# Side-chain chemistry at an antibody interface with a TadE-like protein

This site on a TadE-like protein posed a problem of mixed chemistry. Small nonpolar side chains on a helix and a strand lay beside polar and charged loops, so an antibody Fv had to cover greasy surface without stranding groups that needed water or a hydrogen-bond partner. Nothing here was measured: the structures were predicted, and every binding outcome was inferred from them.

Target sequence: MVLFFLAALQLGFALHVRNMLIENAVEGARYGARADSTPQLGAARTRELITASLTESYARDVSASVVTEGDAQVVRITVRAPLPILGPFGPSQSLTVSGRAYEEAQ

Starting Fv: VH: QVQLVQSGAEVKKPGASVKVSCKAFGYTFTQYYMHWVRQAPGQGLEWVGWIKAGNGITNYAQKFQGRVTMTRDTSISTAYMELSRLRSDDTAVYYCARMGFDPNDDYIWGQGTMVTVSS VL: DIQMTQSPSSVSASVGDRVTIACRASESVGTFLNWYQQRPGKAPQLLIYAASYLQSGVPSRFSGSGSGTDFTLTINSLQPEDFATYYCQQTGHAGVTFGGGTKLEIK

Backbone model:
Amino acid sequence: MVLFFLAALQLGFALHVRNMLIENAVEGARYGARADSTPQLGAARTRELITASLTESYARDVSASVVTEGDAQVVRITVRAPLPILGPFGPSQSLTVSGRAYEEAQ
Amino acid sequence: QVQLVQSGAEVKKPGASVKVSCKAFGYTFTQYYMHWVRQAPGQGLEWVGWIKAGNGITNYAQKFQGRVTMTRDTSISTAYMELSRLRSDDTAVYYCARMGFDPNDDYIWGQGTMVTVSS
Amino acid sequence: DIQMTQSPSSVSASVGDRVTIACRASESVGTFLNWYQQRPGKAPQLLIYAASYLQSGVPSRFSGSGSGTDFTLTINSLQPEDFATYYCQQTGHAGVTFGGGTKLEIK
Repeated sequence: MVLFFLAALQLGFALHVRNMLIENAVEGARYGARADSTPQLGAARTRELITASLTESYARDVSASVVTEGDAQVVRITVRAPLPILGPFGPSQSLTVSGRAYEEAQ
Repeated sequence: QVQLVQSGAEVKKPGASVKVSCKAFGYTFTQYYMHWVRQAPGQGLEWVGWIKAGNGITNYAQKFQGRVTMTRDTSISTAYMELSRLRSDDTAVYYCARMGFDPNDDYIWGQGTMVTVSS
Repeated sequence: DIQMTQSPSSVSASVGDRVTIACRASESVGTFLNWYQQRPGKAPQLLIYAASYLQSGVPSRFSGSGSGTDFTLTINSLQPEDFATYYCQQTGHAGVTFGGGTKLEIK
């Protein structure tokens, strides 16, 4: 009973962290996609948001890229973070999430 | 594998223009910005501007506004920087550089192009 | 454009010495401050990003600190290969600015 409850809590917390990382990656992607901005500023915005809403340990691996989709350029912010662990059986794996925004053409 | 190859040295007279090319190899050209940085002999690094290779939007340092034009040709993965109304203090090595969006990306610099402006 | 003021402009030091180089921005750049090393005849190489994080492959004797407008690069226990010119670079705005450079010479 206790182990199943702890596992459910760990899953709920991991999903919450994942959703927060996605939201922060999307906001960073929007910021970096502005004509007066750059993708690295987007990644740094994501690091700032993660540090403010979670902890710095989730912000250690944030990267930016530009990918081409059709005839448009897309800023992508990728976060690799450790899975949150609530108990002795927590996974030692990491999660990878990303956010995207179309680059402003101006 | 990834490299930037620049056009050869140029000698120009004051008042002329120069256009330096930078050909990219080993990566998707449109997915990065191209920076131009110059260094006068015995002097420090001076940022000239960048161009977004994918859509051609530019940002120039205030010092070069009105004299510099950055363009690119995506079909040959080549960026260009043109500097007009040259003066003797424009004598420098001009570098193109792919400065990654993530500092863990490889920062790639061209070999540099010496531009000499003399009467 | 953001002004970046680097000091000192040159320093002489011996192998094993500790050297500190300062960089000041005219406006806040947050933690968007990089440090580069340039050896004579070579393109610059990134040492420190985001004010304090070492680039992959950079020896731990290099460290950076600061935020906002005041930044410091520290080199502990100088090695012969560390005699080069060092530049700060701000990336906290859409435009980029380099500092004037600090030449580190062997005494």

Numbering ran sequentially along each chain, without an antibody scheme, and heavy or light identifies a binder residue. Each candidate was built from and compared with the baseline, the best design at that point.

## The heavy loops along the target's strand

Replacing F with T at heavy position 101, in CDR-H3, was predicted to impair binding severely. The phenyl ring had lain between the target's helical P39 and strand residues A64, S65 and V66. Small, polar threonine probably could not span that surface, although the candidate could not be placed reliably enough to show it.

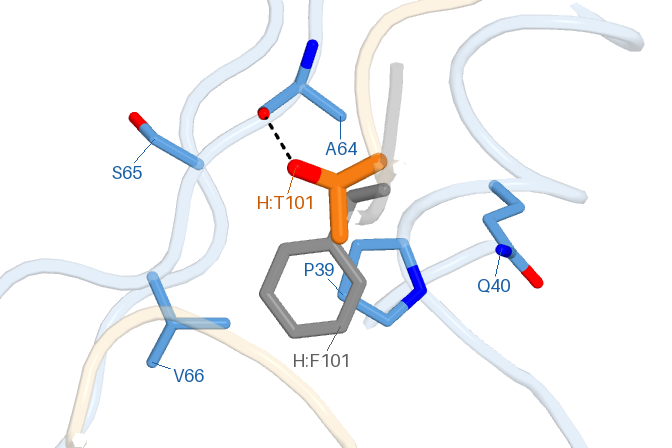
F to T at heavy position 101, with the old side chain gray, the new one orange, and target P39, Q40 and A64 to V66 blue. Dashes in these pictures mark polar contacts in a single prediction; the text follows the consensus of the predictions, so the two can differ.

F to L at heavy position 101 was also predicted to impair binding greatly, and left the docking uncertain. Leucine kept the nonpolar character, which suggested that grease alone could not substitute for the ring.

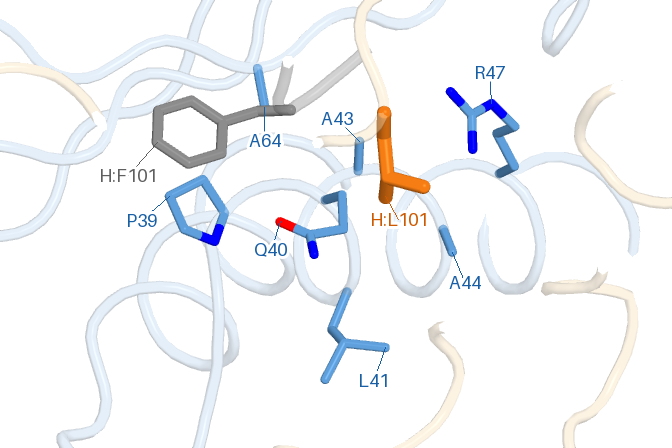
F to L at heavy position 101, laid onto the baseline pose near target P39, Q40, A44 and A64.

In CDR-H1, Q to M at heavy position 31 was predicted to impair binding. Glutamine had rested against target V66 and V67, whereas methionine's contacts could not be assigned. Since the two have similar reach, the polar amide may have mattered even beside valines.

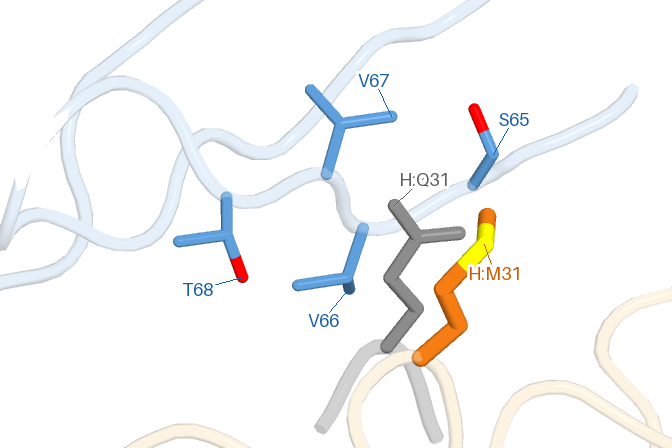
Q to M at heavy position 31, beside target S65 to T68.

With F to M at heavy position 101, predicted binding was badly impaired. No dependable arrangement emerged, and a flexible thioether was presumably a poor substitute for a rigid face against target P39 and the strand.

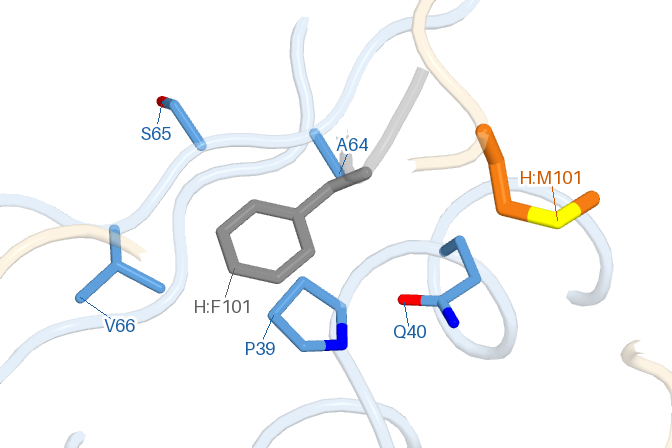
F to M at heavy position 101, superposed on the baseline pose with target P39, Q40 and A64 to V66.

Next door, D to K at heavy position 102 was predicted to impair binding sharply. Aspartate had leaned on target S63, while the lysine complex was poorly defined. Either the added length or the reversed charge could have been responsible.

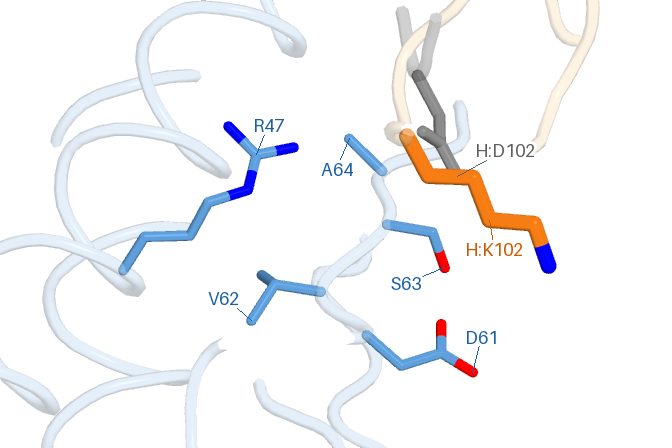
D to K at heavy position 102, near target R47 and D61 to A64.

T to D at heavy position 30, in CDR-H1, brought a large predicted impairment. Threonine had only grazed target V66, T68 and Q73, and aspartate's placement was unreliable. Such faint contacts did not explain the size of the effect, though partly burying a charge might have been costly.

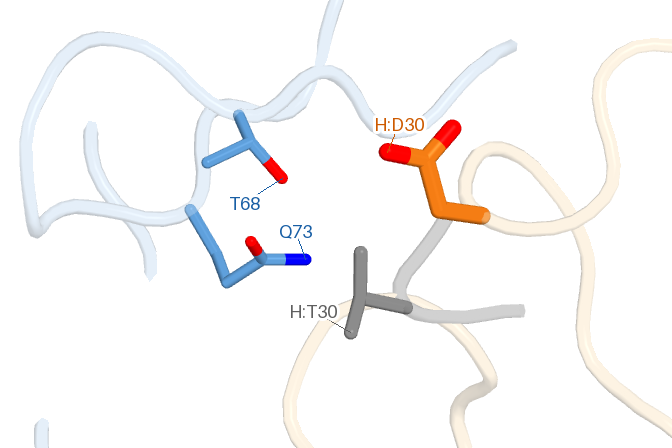
T to D at heavy position 30, with target T68 and Q73.

Q to D at heavy position 31 was predicted to impair binding. The model gave no trustworthy contacts, but a short carboxylate seemed ill suited to the target valines that glutamine had covered.

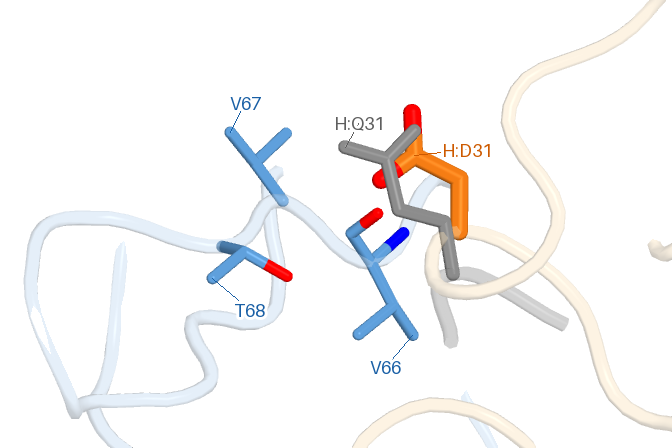
Q to D at heavy position 31, facing target V66, V67 and T68.

For Q to F at heavy position 31, the predicted impairment was severe and the geometry uncertain. The ring may have been too bulky for glutamine's place against target V66 and V67. Like methionine and aspartate, it also lacked the amide.

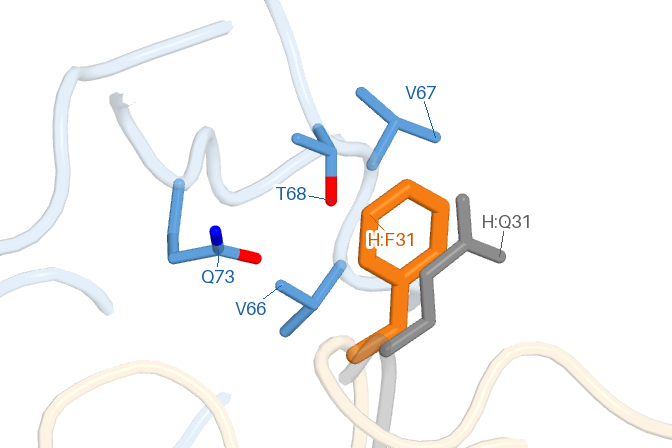
Q to F at heavy position 31, laid onto the baseline pose beside target V66 to T68 and Q73.

Back in CDR-H3, F to V at heavy position 101 was predicted to impair binding greatly. Valine yielded no convincing placement and was probably too short to reach from target P39 across to V66.

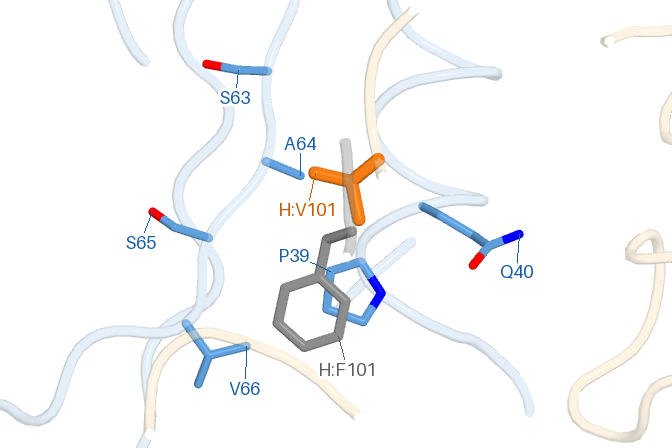
F to V at heavy position 101, among target P39, Q40 and S63 to V66.

F to I at heavy position 101 likewise impaired predicted binding severely, with the complex again ill defined. Together, the replacements at this position suggested that the patch between helix and strand favored a broad, flat aromatic surface.

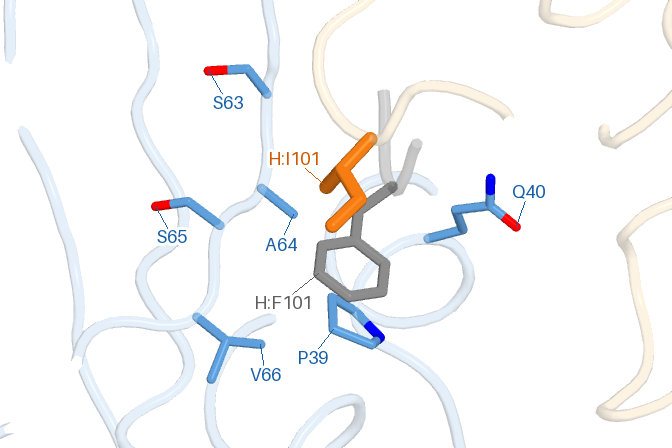
F to I at heavy position 101, with target P39, Q40 and S63 to V66.

Farther along CDR-H3, D to W at heavy position 105 was predicted to impair binding strongly. Aspartate had merely brushed target A64, and no firm contacts could be read for tryptophan. The indole might have crowded the interface or altered the loop carrying heavy F101.

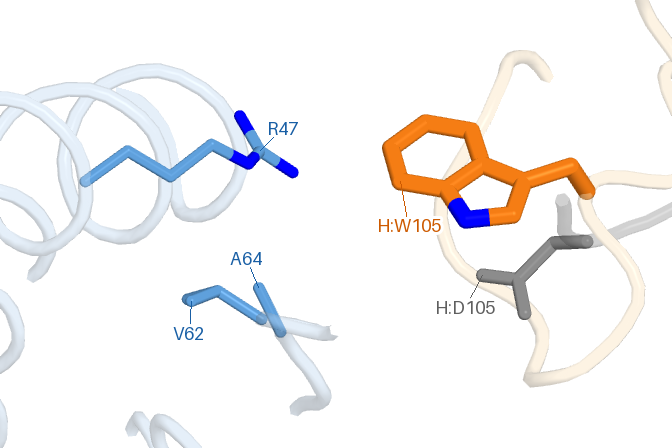
D to W at heavy position 105, superposed on the baseline pose near target R47, V62 and A64.

## CDR-H2 and CDR-L3 against the target's loops

K to D at heavy position 52 was predicted to impair binding drastically. This CDR-H2 lysine had formed a salt bridge with target E103. Aspartate would have put like charges near each other and shortened the reach, a plausible explanation that the uncertain model could not confirm.

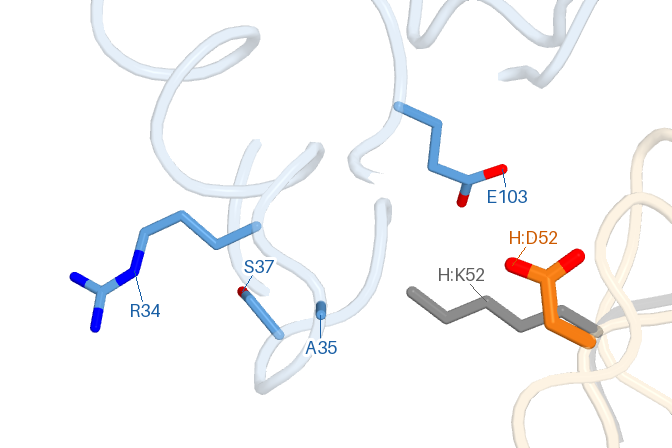
K to D at heavy position 52, laid onto the baseline pose with target R34, A35, S37 and E103.

In CDR-L3, A to Y at light position 94 caused a large predicted impairment. Alanine had skimmed target D36, S37, T38 and L41. The tyrosine candidate had no credible docking, perhaps because there was little room against that loop. The starting design remained the baseline.

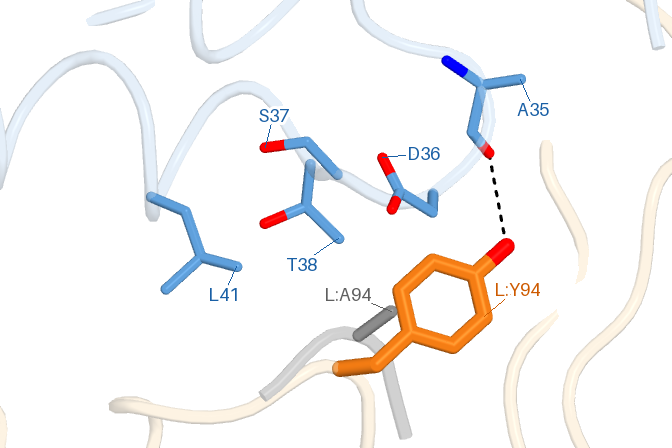
A to Y at light position 94, beside target A35 to T38 and L41.

## The margins of CDR-H1 and CDR-H3

Y to H at heavy position 32 was predicted to improve binding, and this candidate became the baseline. Neither ring made persistent contact with the target. Elsewhere, heavy K52 exchanged its salt bridge to target E103 for a hydrogen bond to the backbone of target R34. The benefit was therefore probably indirect, perhaps through the way the heavy loops settled around a smaller ring.

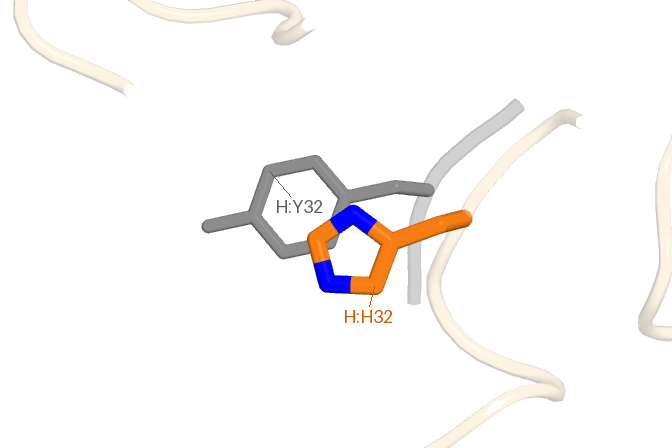
Y to H at heavy position 32, with no target residue near enough to draw.

D to T at heavy position 102 improved predicted binding further and was carried forward. Where aspartate had pressed against target S63, threonine only brushed S63 and A64, and a backbone hydrogen bond between light T91 and target Q40 disappeared. These contacts did not account for the gain. A compact, neutral residue may have been easier to accommodate beside the strand than either aspartate or lysine.

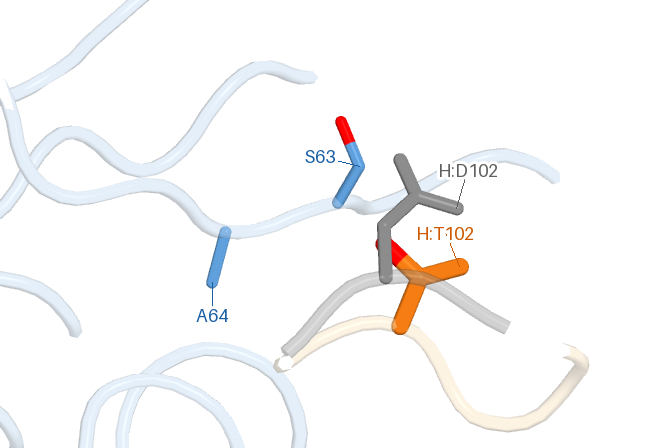
D to T at heavy position 102, next to target S63 and A64.

## The light chain at the helix and adjoining loop

A to L at light position 94 was predicted to impair binding severely, so alanine stayed. It had been in glancing contact with target D36, T38 and L41, whereas leucine sat against D36 and S37. Meanwhile, hydrogen bonds from heavy Q31 to target T68 and from heavy Y33 to target E103 were lost, as was the packing of heavy W50 against target T38. Extra bulk here seemed to unseat the heavy chain, which also fitted the tyrosine result.

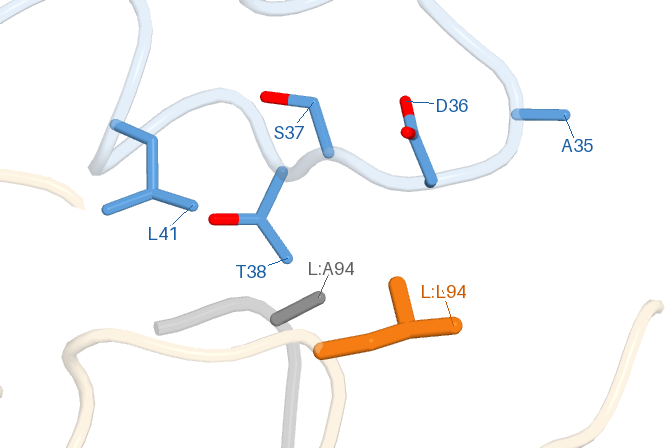
A to L at light position 94, alongside target A35 to T38 and L41.

In CDR-L1, F to L at light position 32 was predicted to improve binding and was kept. Phenylalanine had contacted Q40 and A44 on the target's helix, while leucine retained only A44. Heavy T102 now settled against target A64, although heavy F101 lost its contact with target S65 and light T91 lost a hydrogen bond to target Q40. The smaller side chain may have let the Fv seat more comfortably, but the contacts alone were inconclusive.

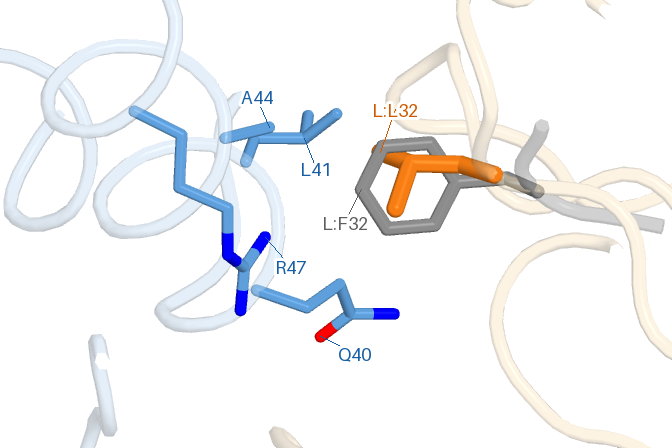
F to L at light position 32, with target Q40, L41, A44 and R47.

## The interface as a whole

The best design combined Y to H at heavy position 32, D to T at heavy position 102 and F to L at light position 32. Together these were predicted to improve binding greatly over the start, and the interface was modelled with confidence.

Final Fv: VH: QVQLVQSGAEVKKPGASVKVSCKAFGYTFTQHYMHWVRQAPGQGLEWVGWIKAGNGITNYAQKFQGRVTMTRDTSISTAYMELSRLRSDDTAVYYCARMGFTPNDDYIWGQGTMVTVSS VL: DIQMTQSPSSVSASVGDRVTIACRASESVGTLLNWYQQRPGKAPQLLIYAASYLQSGVPSRFSGSGSGTDFTLTINSLQPEDFATYYCQQTGHAGVTFGGGTKLEIK

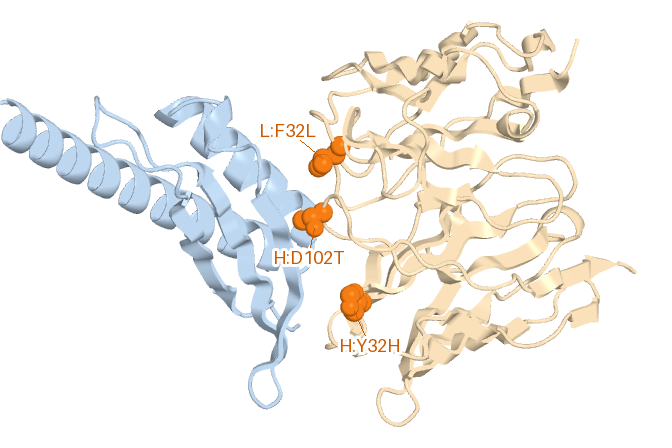
The whole final complex, with the target pale blue, the binder pale orange and the side chains that differ from the start as orange spheres.

The predictions favored phenylalanine at heavy 101, spanning target P39, A64 and V66, and glutamine at heavy 31, which covered target V66 and V67 while hydrogen bonding to T68. At heavy 52 they preferred lysine to aspartate, its long side chain ultimately donating hydrogen bonds to the backbone of target R34, A35 and S37.

Other positions supported the modelled interface but were never varied. Heavy Y33 lay against target T38 and P39 and hydrogen bonded to E103, while heavy W50 also covered target T38. Heavy N55 hydrogen bonded to the backbone of target E104, and heavy I57 met target A35 and Q106.

Around that core, the predictions favored modest side chains: histidine at heavy 32, neutral threonine at heavy 102, leucine at light 32 and alanine at light 94. They argued against aspartate at heavy 30, 31 or 52, lysine at heavy 102, large nonpolar or aromatic replacements at heavy 31, heavy 105 or light 94, and giving up the ring at heavy 101.